Reading a nanobody interface with a bacterial mRNA interferase

The target, a bacterial mRNA interferase: MVRGDIYDARLSPVEGSEQAGTRPVVIVSRDAINHNSPVIVVIPLTDAANVRRVYPNNVPIPSGEGGLTLDSVALAGQVRAIAVTRLVRRRGALPPATMSAIDRALRITLDL

The starting nanobody: EVQLAESGGGLVEPGGSLRLSCAASGRTSGILSMGWGRQAPGKQRELVATIRRSGVANYVDSVKGRFTISRDNAKNTVYLQMNSLKPEDTAVYYCNAMYRDSSGDYELSWGQGTQVTVSS

Predicted structure:
């Protein structure tokens, strides 16, 4: 499991508008963390239909990238730490250009 | 940078058919996929069908076997053939496109919507 991988992950229980259920996530923690820690950092994806407006910290991801079967949007504003035991299965990996957009969305989200 | 225009909505009896069209204009060379979503009163918008530039189509289960998405790449137009319509198909249908903008970033656009009403 490496940075830029898409996994299905169990995200429940949650509160409020947090993304819930089993859904795709992108791994955004550095690989030293991914290989050595029981806790990793991810961004949840939602179906594009759920996104009425695309904000600067949202990243649209077309179907086919990362093994996604539907057009999706990565919600960098919901970046979170999860236990690796929440990962269910790997779907694929995002290409470098999409990960550059993820990087920009994280900088926006975290004011870096 | 991509504008979407839907057409073909209307009032139809249960069991009837409609064909929706969505024409894309603007920077259409960057379009990777097009599709349809729908929003019924009081419900969240849901994806209905998508089609990639390659022609690969995906559908939600509730419309499989009844709806067919197709595209004309030369015209940058997608179609949704809706057969065996049911009252539960009543919704505003929105076209969408996933495309690469002039900066190389992916963008998602939605059209303005076309009303489909299935009623006796």

The site is largely loop, including the target's Val51, Arg52, Val54, Pro62 to Glu65 and Asp71. Strands supply Pro60 and Ile61, and helices supply Ala48, Ala49 and Arg104. Numbering is sequential along each chain, with no antibody scheme. All structures and outcomes here are computed predictions, not measurements. Each mutant is compared with the working design, the best so far, and every substitution is in the binder.

What does L108G do in CDR3? Result: it is predicted to be strongly deleterious. Leu108 rests against the target's Ala48 and Val54, whereas the glycine mutant cannot be placed reliably. Removing the side chain probably uncovers this hydrophobic patch and loosens the loop.

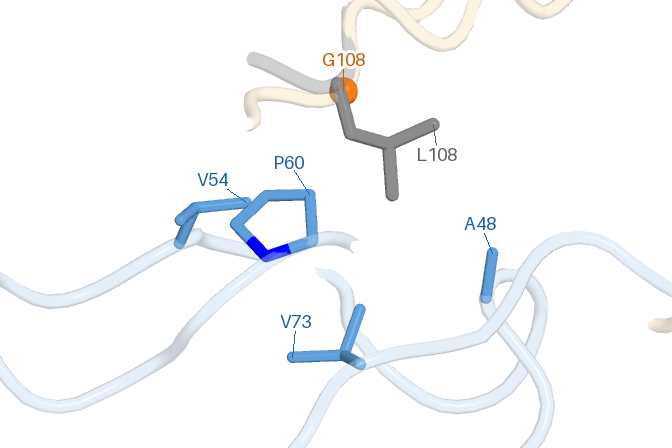
L108G overlaid on the earlier pose near target Ala48 and Val54, with the old side chain gray, the new orange and target residues blue. In every panel, a dashed line is a polar contact in that particular model; the description keeps to bonds found in a majority of the models.

How does R52I fare in CDR2? Result: it comes out behind in the prediction. The binder's Arg52 lies against target Ser63, and with isoleucine the docking becomes uncertain. A branched hydrocarbon may be a poor partner for this polar loop.

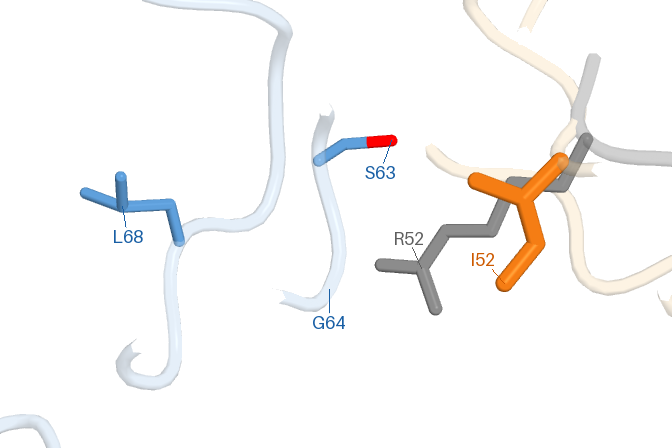
R52I beside target Ser63 and Gly64.

What about R52S? Result: this is also predicted to be deleterious. The arginine's contact with target Ser63 again gives way to an uncertain pose. Serine is polar but short, so the two mutants together suggest that reach or charge matters.

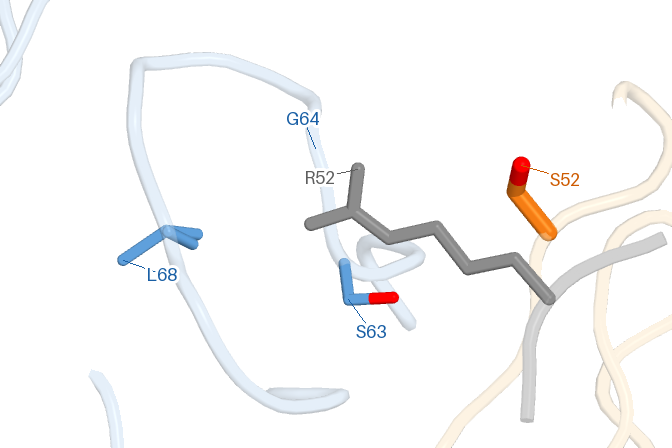
R52S with target Ser63, Gly64 and Leu68.

What follows from M98R in CDR3? Result: the mutant falls far behind in the prediction. Met98 nestles among the target's Pro60, Ile61, Pro62 and Asp71, but arginine yields no dependable pose. Despite the nearby aspartate, a charge probably suits this largely nonpolar spot badly.

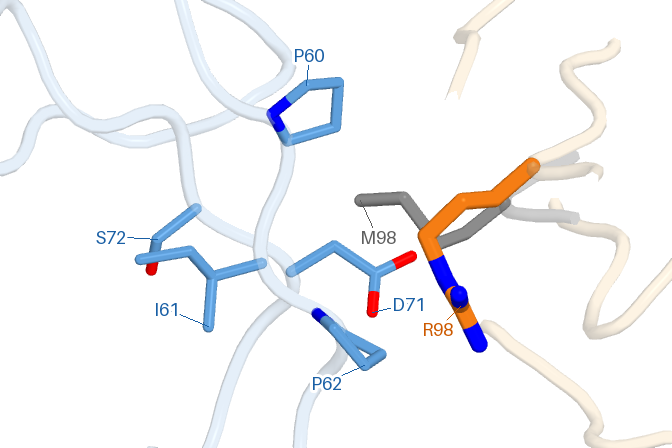
M98R among target Pro60, Ile61, Pro62 and Asp71.

How do D105Y and L108F fare together in CDR3? Result: the pair is predicted to be strongly deleterious. Asp105 had formed a salt bridge with target Arg104, and Leu108 had met Ala48 and Val54. The mutant has no trustworthy pose, and neither substitution can be singled out.

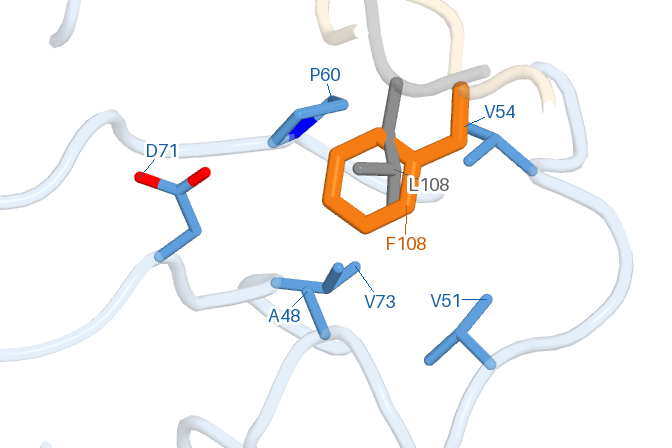
L108F near target Ala48, Val54 and Pro60.

What happens with S33T in CDR1 plus N96Y in CDR3? Result: the mutant comes out far ahead in the prediction and becomes the working design. Ser33 had hydrogen-bonded to target Asp71, which Thr33 only grazes. Asn96 had no lasting contact, while Tyr96 lies against the target's Ala48 and Asp71 and hydrogen-bonds to the latter. Binder Leu47 and Leu108 lose touch with target Leu70 and Ala48, respectively. The tyrosine plausibly fills a gap, though this pair alone cannot assign the credit.

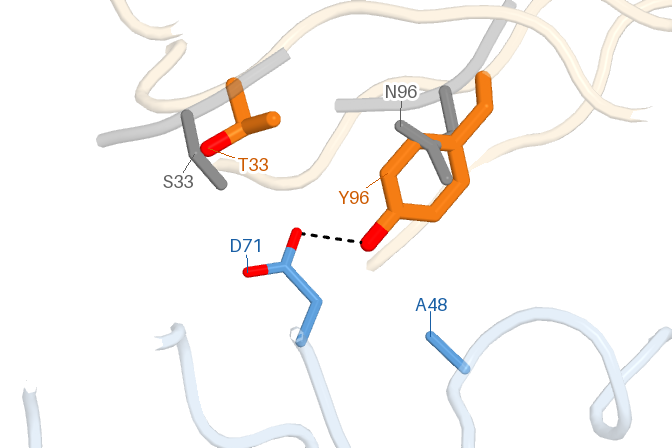
N96Y and S33T beside target Ala48 and Asp71.

What is the effect of Y96W with L108N? Result: a large deleterious effect is predicted. Tyr96 had engaged target Ala48 and Asp71, and Leu108 had touched Val54, but now the placement is unreliable. Either the larger ring or the polar amide could be responsible.

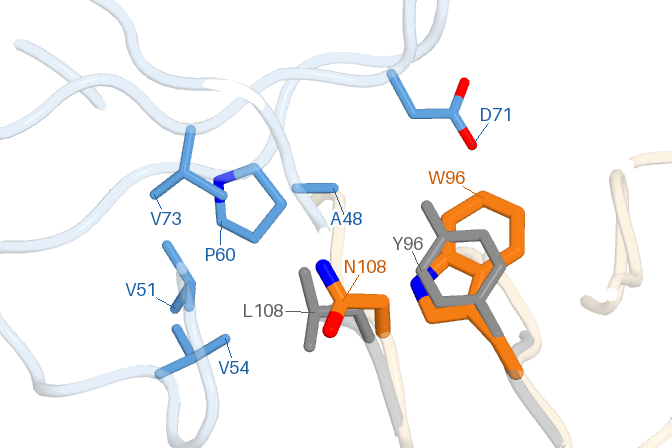
Y96W and L108N overlaid on the earlier pose near target Ala48, Val54 and Asp71.

How does Y96V compare? Result: it comes out far behind in the prediction. Valine makes no consistent contact, giving up target Ala48 and Asp71. Binder Thr33 picks up a hydrogen bond to Asp71, but binder Arg52 and Tyr106 lose theirs to target Ser63 and Glu65. Since Thr33 is still present, Tyr96 probably supplied much of the earlier gain.

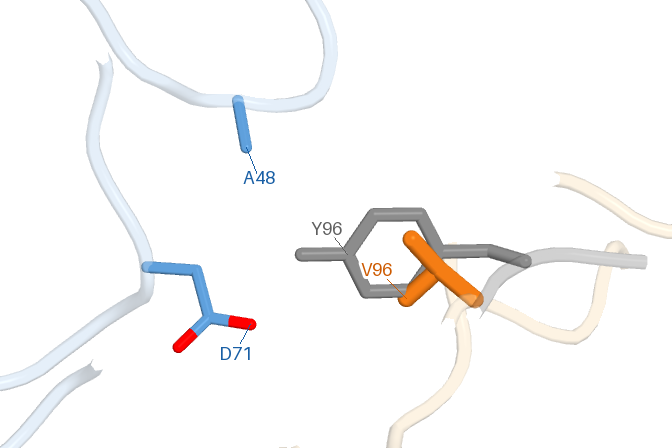
Y96V beside target Ala48 and Asp71.

What do D105P and Y106F do in CDR3? Result: together they are predicted to be neutral, so the working design stays. Pro105 only brushes the target's Ala101 and Arg104, with no salt bridge. Phe106 keeps the tyrosine's contacts with target Pro60 and Pro62 but lacks the hydroxyl to bond with Glu65. Binder Arg52 gains a hydrogen bond to the target's Ser63 backbone, which may compensate.

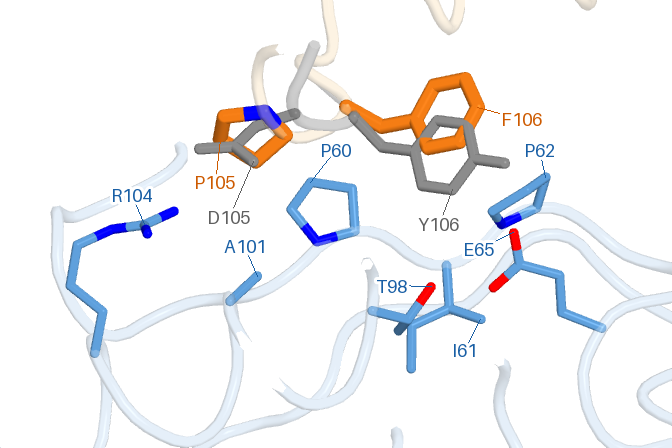
D105P and Y106F near target Pro60, Pro62, Glu65 and Arg104.

What does Y96W do alone? Result: the prediction puts it far behind. Tryptophan still touches target Asp71 but loses the hydrogen bond and the Ala48 contact, and binder Leu32 leaves target Pro62. With the valine mutant, this suggests that tyrosine's particular length and hydroxyl matter.

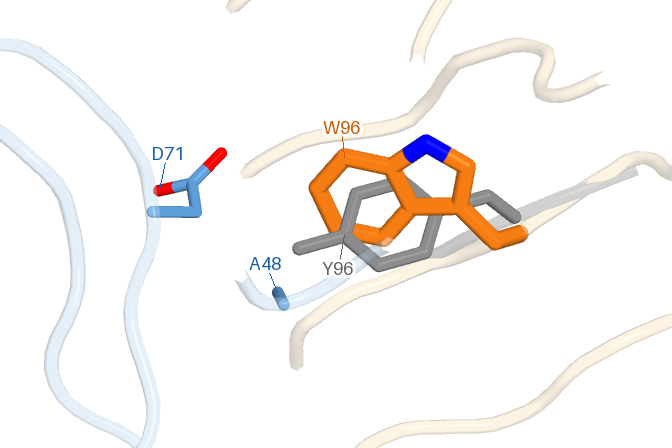
Y96W with target Ala48 and Asp71.

How does M98H fare with Y106F? Result: the combination is predicted to be strongly deleterious. Both original residues lay against target Pro60 and Pro62, and the mutant cannot be docked with confidence. Phe106 was tolerated alongside Pro105, so suspicion falls on the rigid, polar histidine, although it is not tested alone.

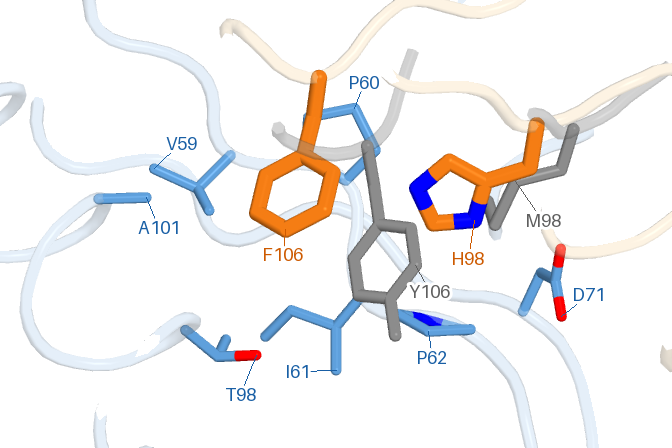
M98H and Y106F around target Pro60, Pro62 and Asp71.

And D105E with Y106F? Result: this mutant comes out behind in the prediction. Glu105 keeps the charge but not the salt bridge to target Arg104. Phe106 retains only target Pro60, and binder Arg52 loses its hydrogen bond to Ser63. The gap from the Pro105 mutant suggests that loop shape matters more here than charge alone.

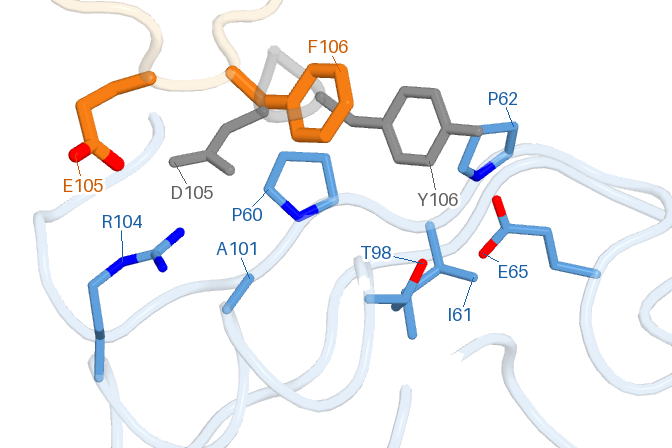
D105E and Y106F near target Pro60, Glu65 and Arg104.

What comes of L108Y? Result: it is predicted to be strongly deleterious. Where leucine touched target Val54, tyrosine also reaches Ala48, Val51, Pro60 and Val73, and hydrogen-bonds to the Val51 backbone. Binder Trp110 loses its own bond to that backbone. The ring may crowd the patch, but the contacts do not readily explain so large a drop.

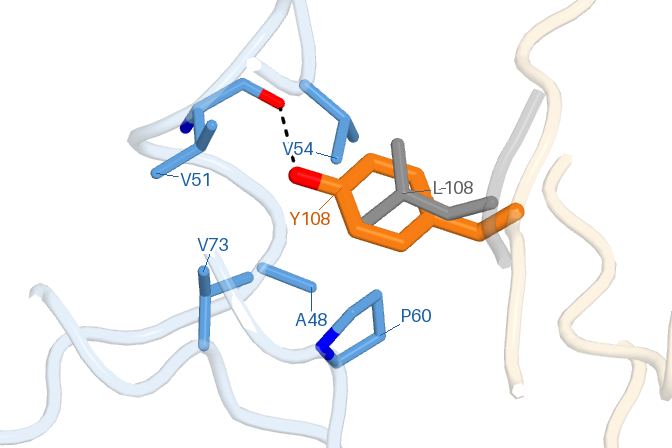
L108Y among target Ala48, Val51, Val54, Pro60 and Val73.

How does Y106W compare? Result: it is predicted to be beneficial and joins the working design. Like tyrosine, tryptophan lies against target Pro60 and Pro62 and hydrogen-bonds to Glu65. Its broader ring may cover the prolines better while still offering a donor. Binder Arg52 also gains a bond to the target's Ser63 backbone, while Met98 loses target Ile61.

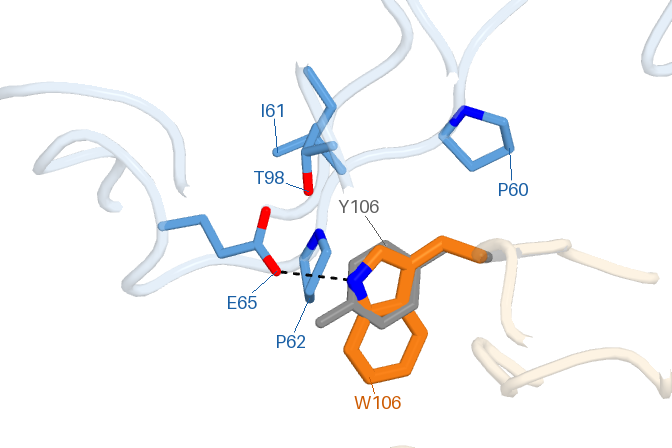
Y106W beside target Pro60, Pro62 and Glu65.

What about M98I? Result: the mutant lands far behind in the prediction. Isoleucine keeps target Pro62 and Asp71 but loses Pro60. Binder Tyr96 leaves target Ala48, and hydrogen bonds from binder Gln39 to target Arg52 and from binder Arg52 to target Ser63 disappear. Hydrophobicity seems insufficient without methionine's long, flexible shape.

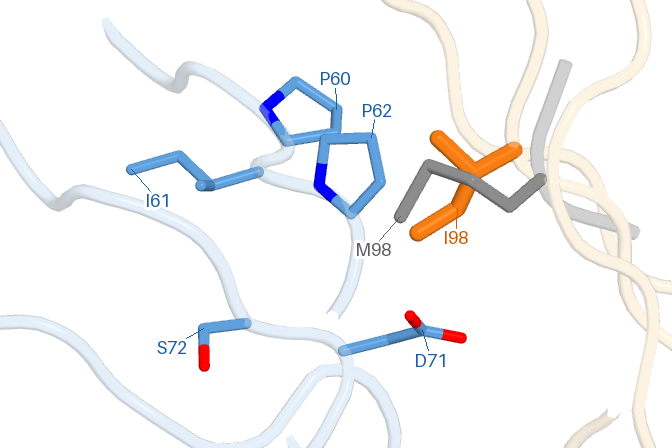
M98I near target Pro60, Pro62 and Asp71.

What does E107M do in CDR3? Result: it comes out ahead in the prediction and is carried forward. Glutamate and methionine both touch target Val54, and binder Arg45 loses contact with target Ala49. No new contact explains the gain, but an uncharged, nonpolar side chain is plausibly a better neighbor for valine.

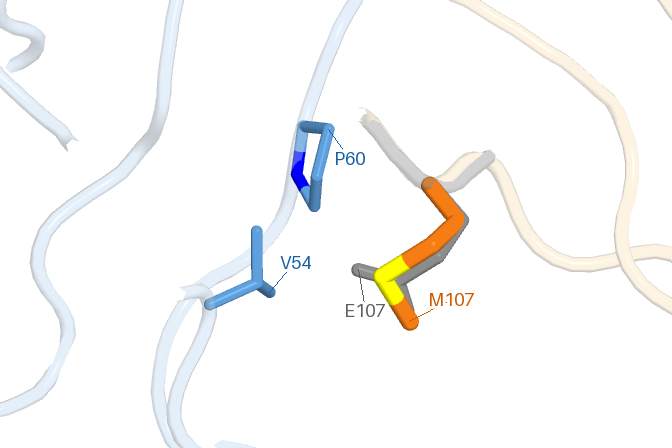
E107M near target Val54 and Pro60.

The best design overall carries S33T, N96Y, Y106W and E107M. It comes out far ahead of the start, with a confidently predicted interface.

Its sequence: EVQLAESGGGLVEPGGSLRLSCAASGRTSGILTMGWGRQAPGKQRELVATIRRSGVANYVDSVKGRFTISRDNAKNTVYLQMNSLKPEDTAVYYCYAMYRDSSGDWMLSWGQGTQVTVSS

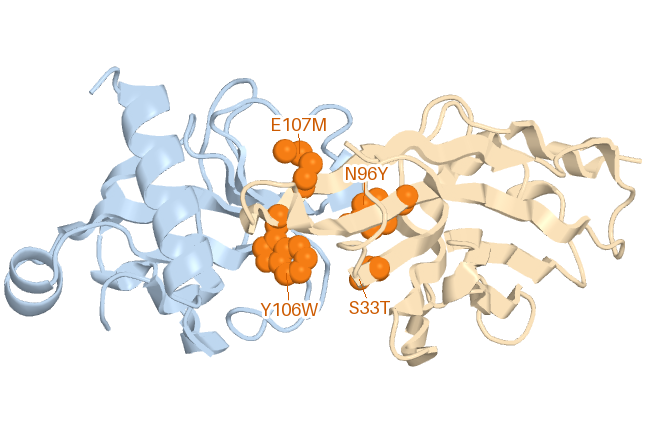
The final complex, with the target pale blue, the binder pale orange and side chains that differ from the start as orange spheres.

For this target, the predictions favor a CDR3 that covers nonpolar patches and hydrogen-bonds to the acidic residues beside them. They favor binder Tyr96 against target Ala48 and Asp71, and flexible Met98 with aromatic, hydrogen-bonding Trp106 over target Pro60 and Pro62. Nonpolar Met107 and medium-sized Leu108 suit target Val54. The binder's long, polar Arg52 is preferred at target Ser63, while framework Gln39 and Trp110, neither varied here, hydrogen-bond to target Arg52 and the Val51 backbone. The Asp105 salt bridge appears dispensable in at least one combination.

The predictions disfavor valine or tryptophan at binder position 96, arginine or isoleucine at 98, glycine or tyrosine at 108, and shorter side chains at 52. Throughout, they reward a well-fitting side chain over one that merely touches more of the target.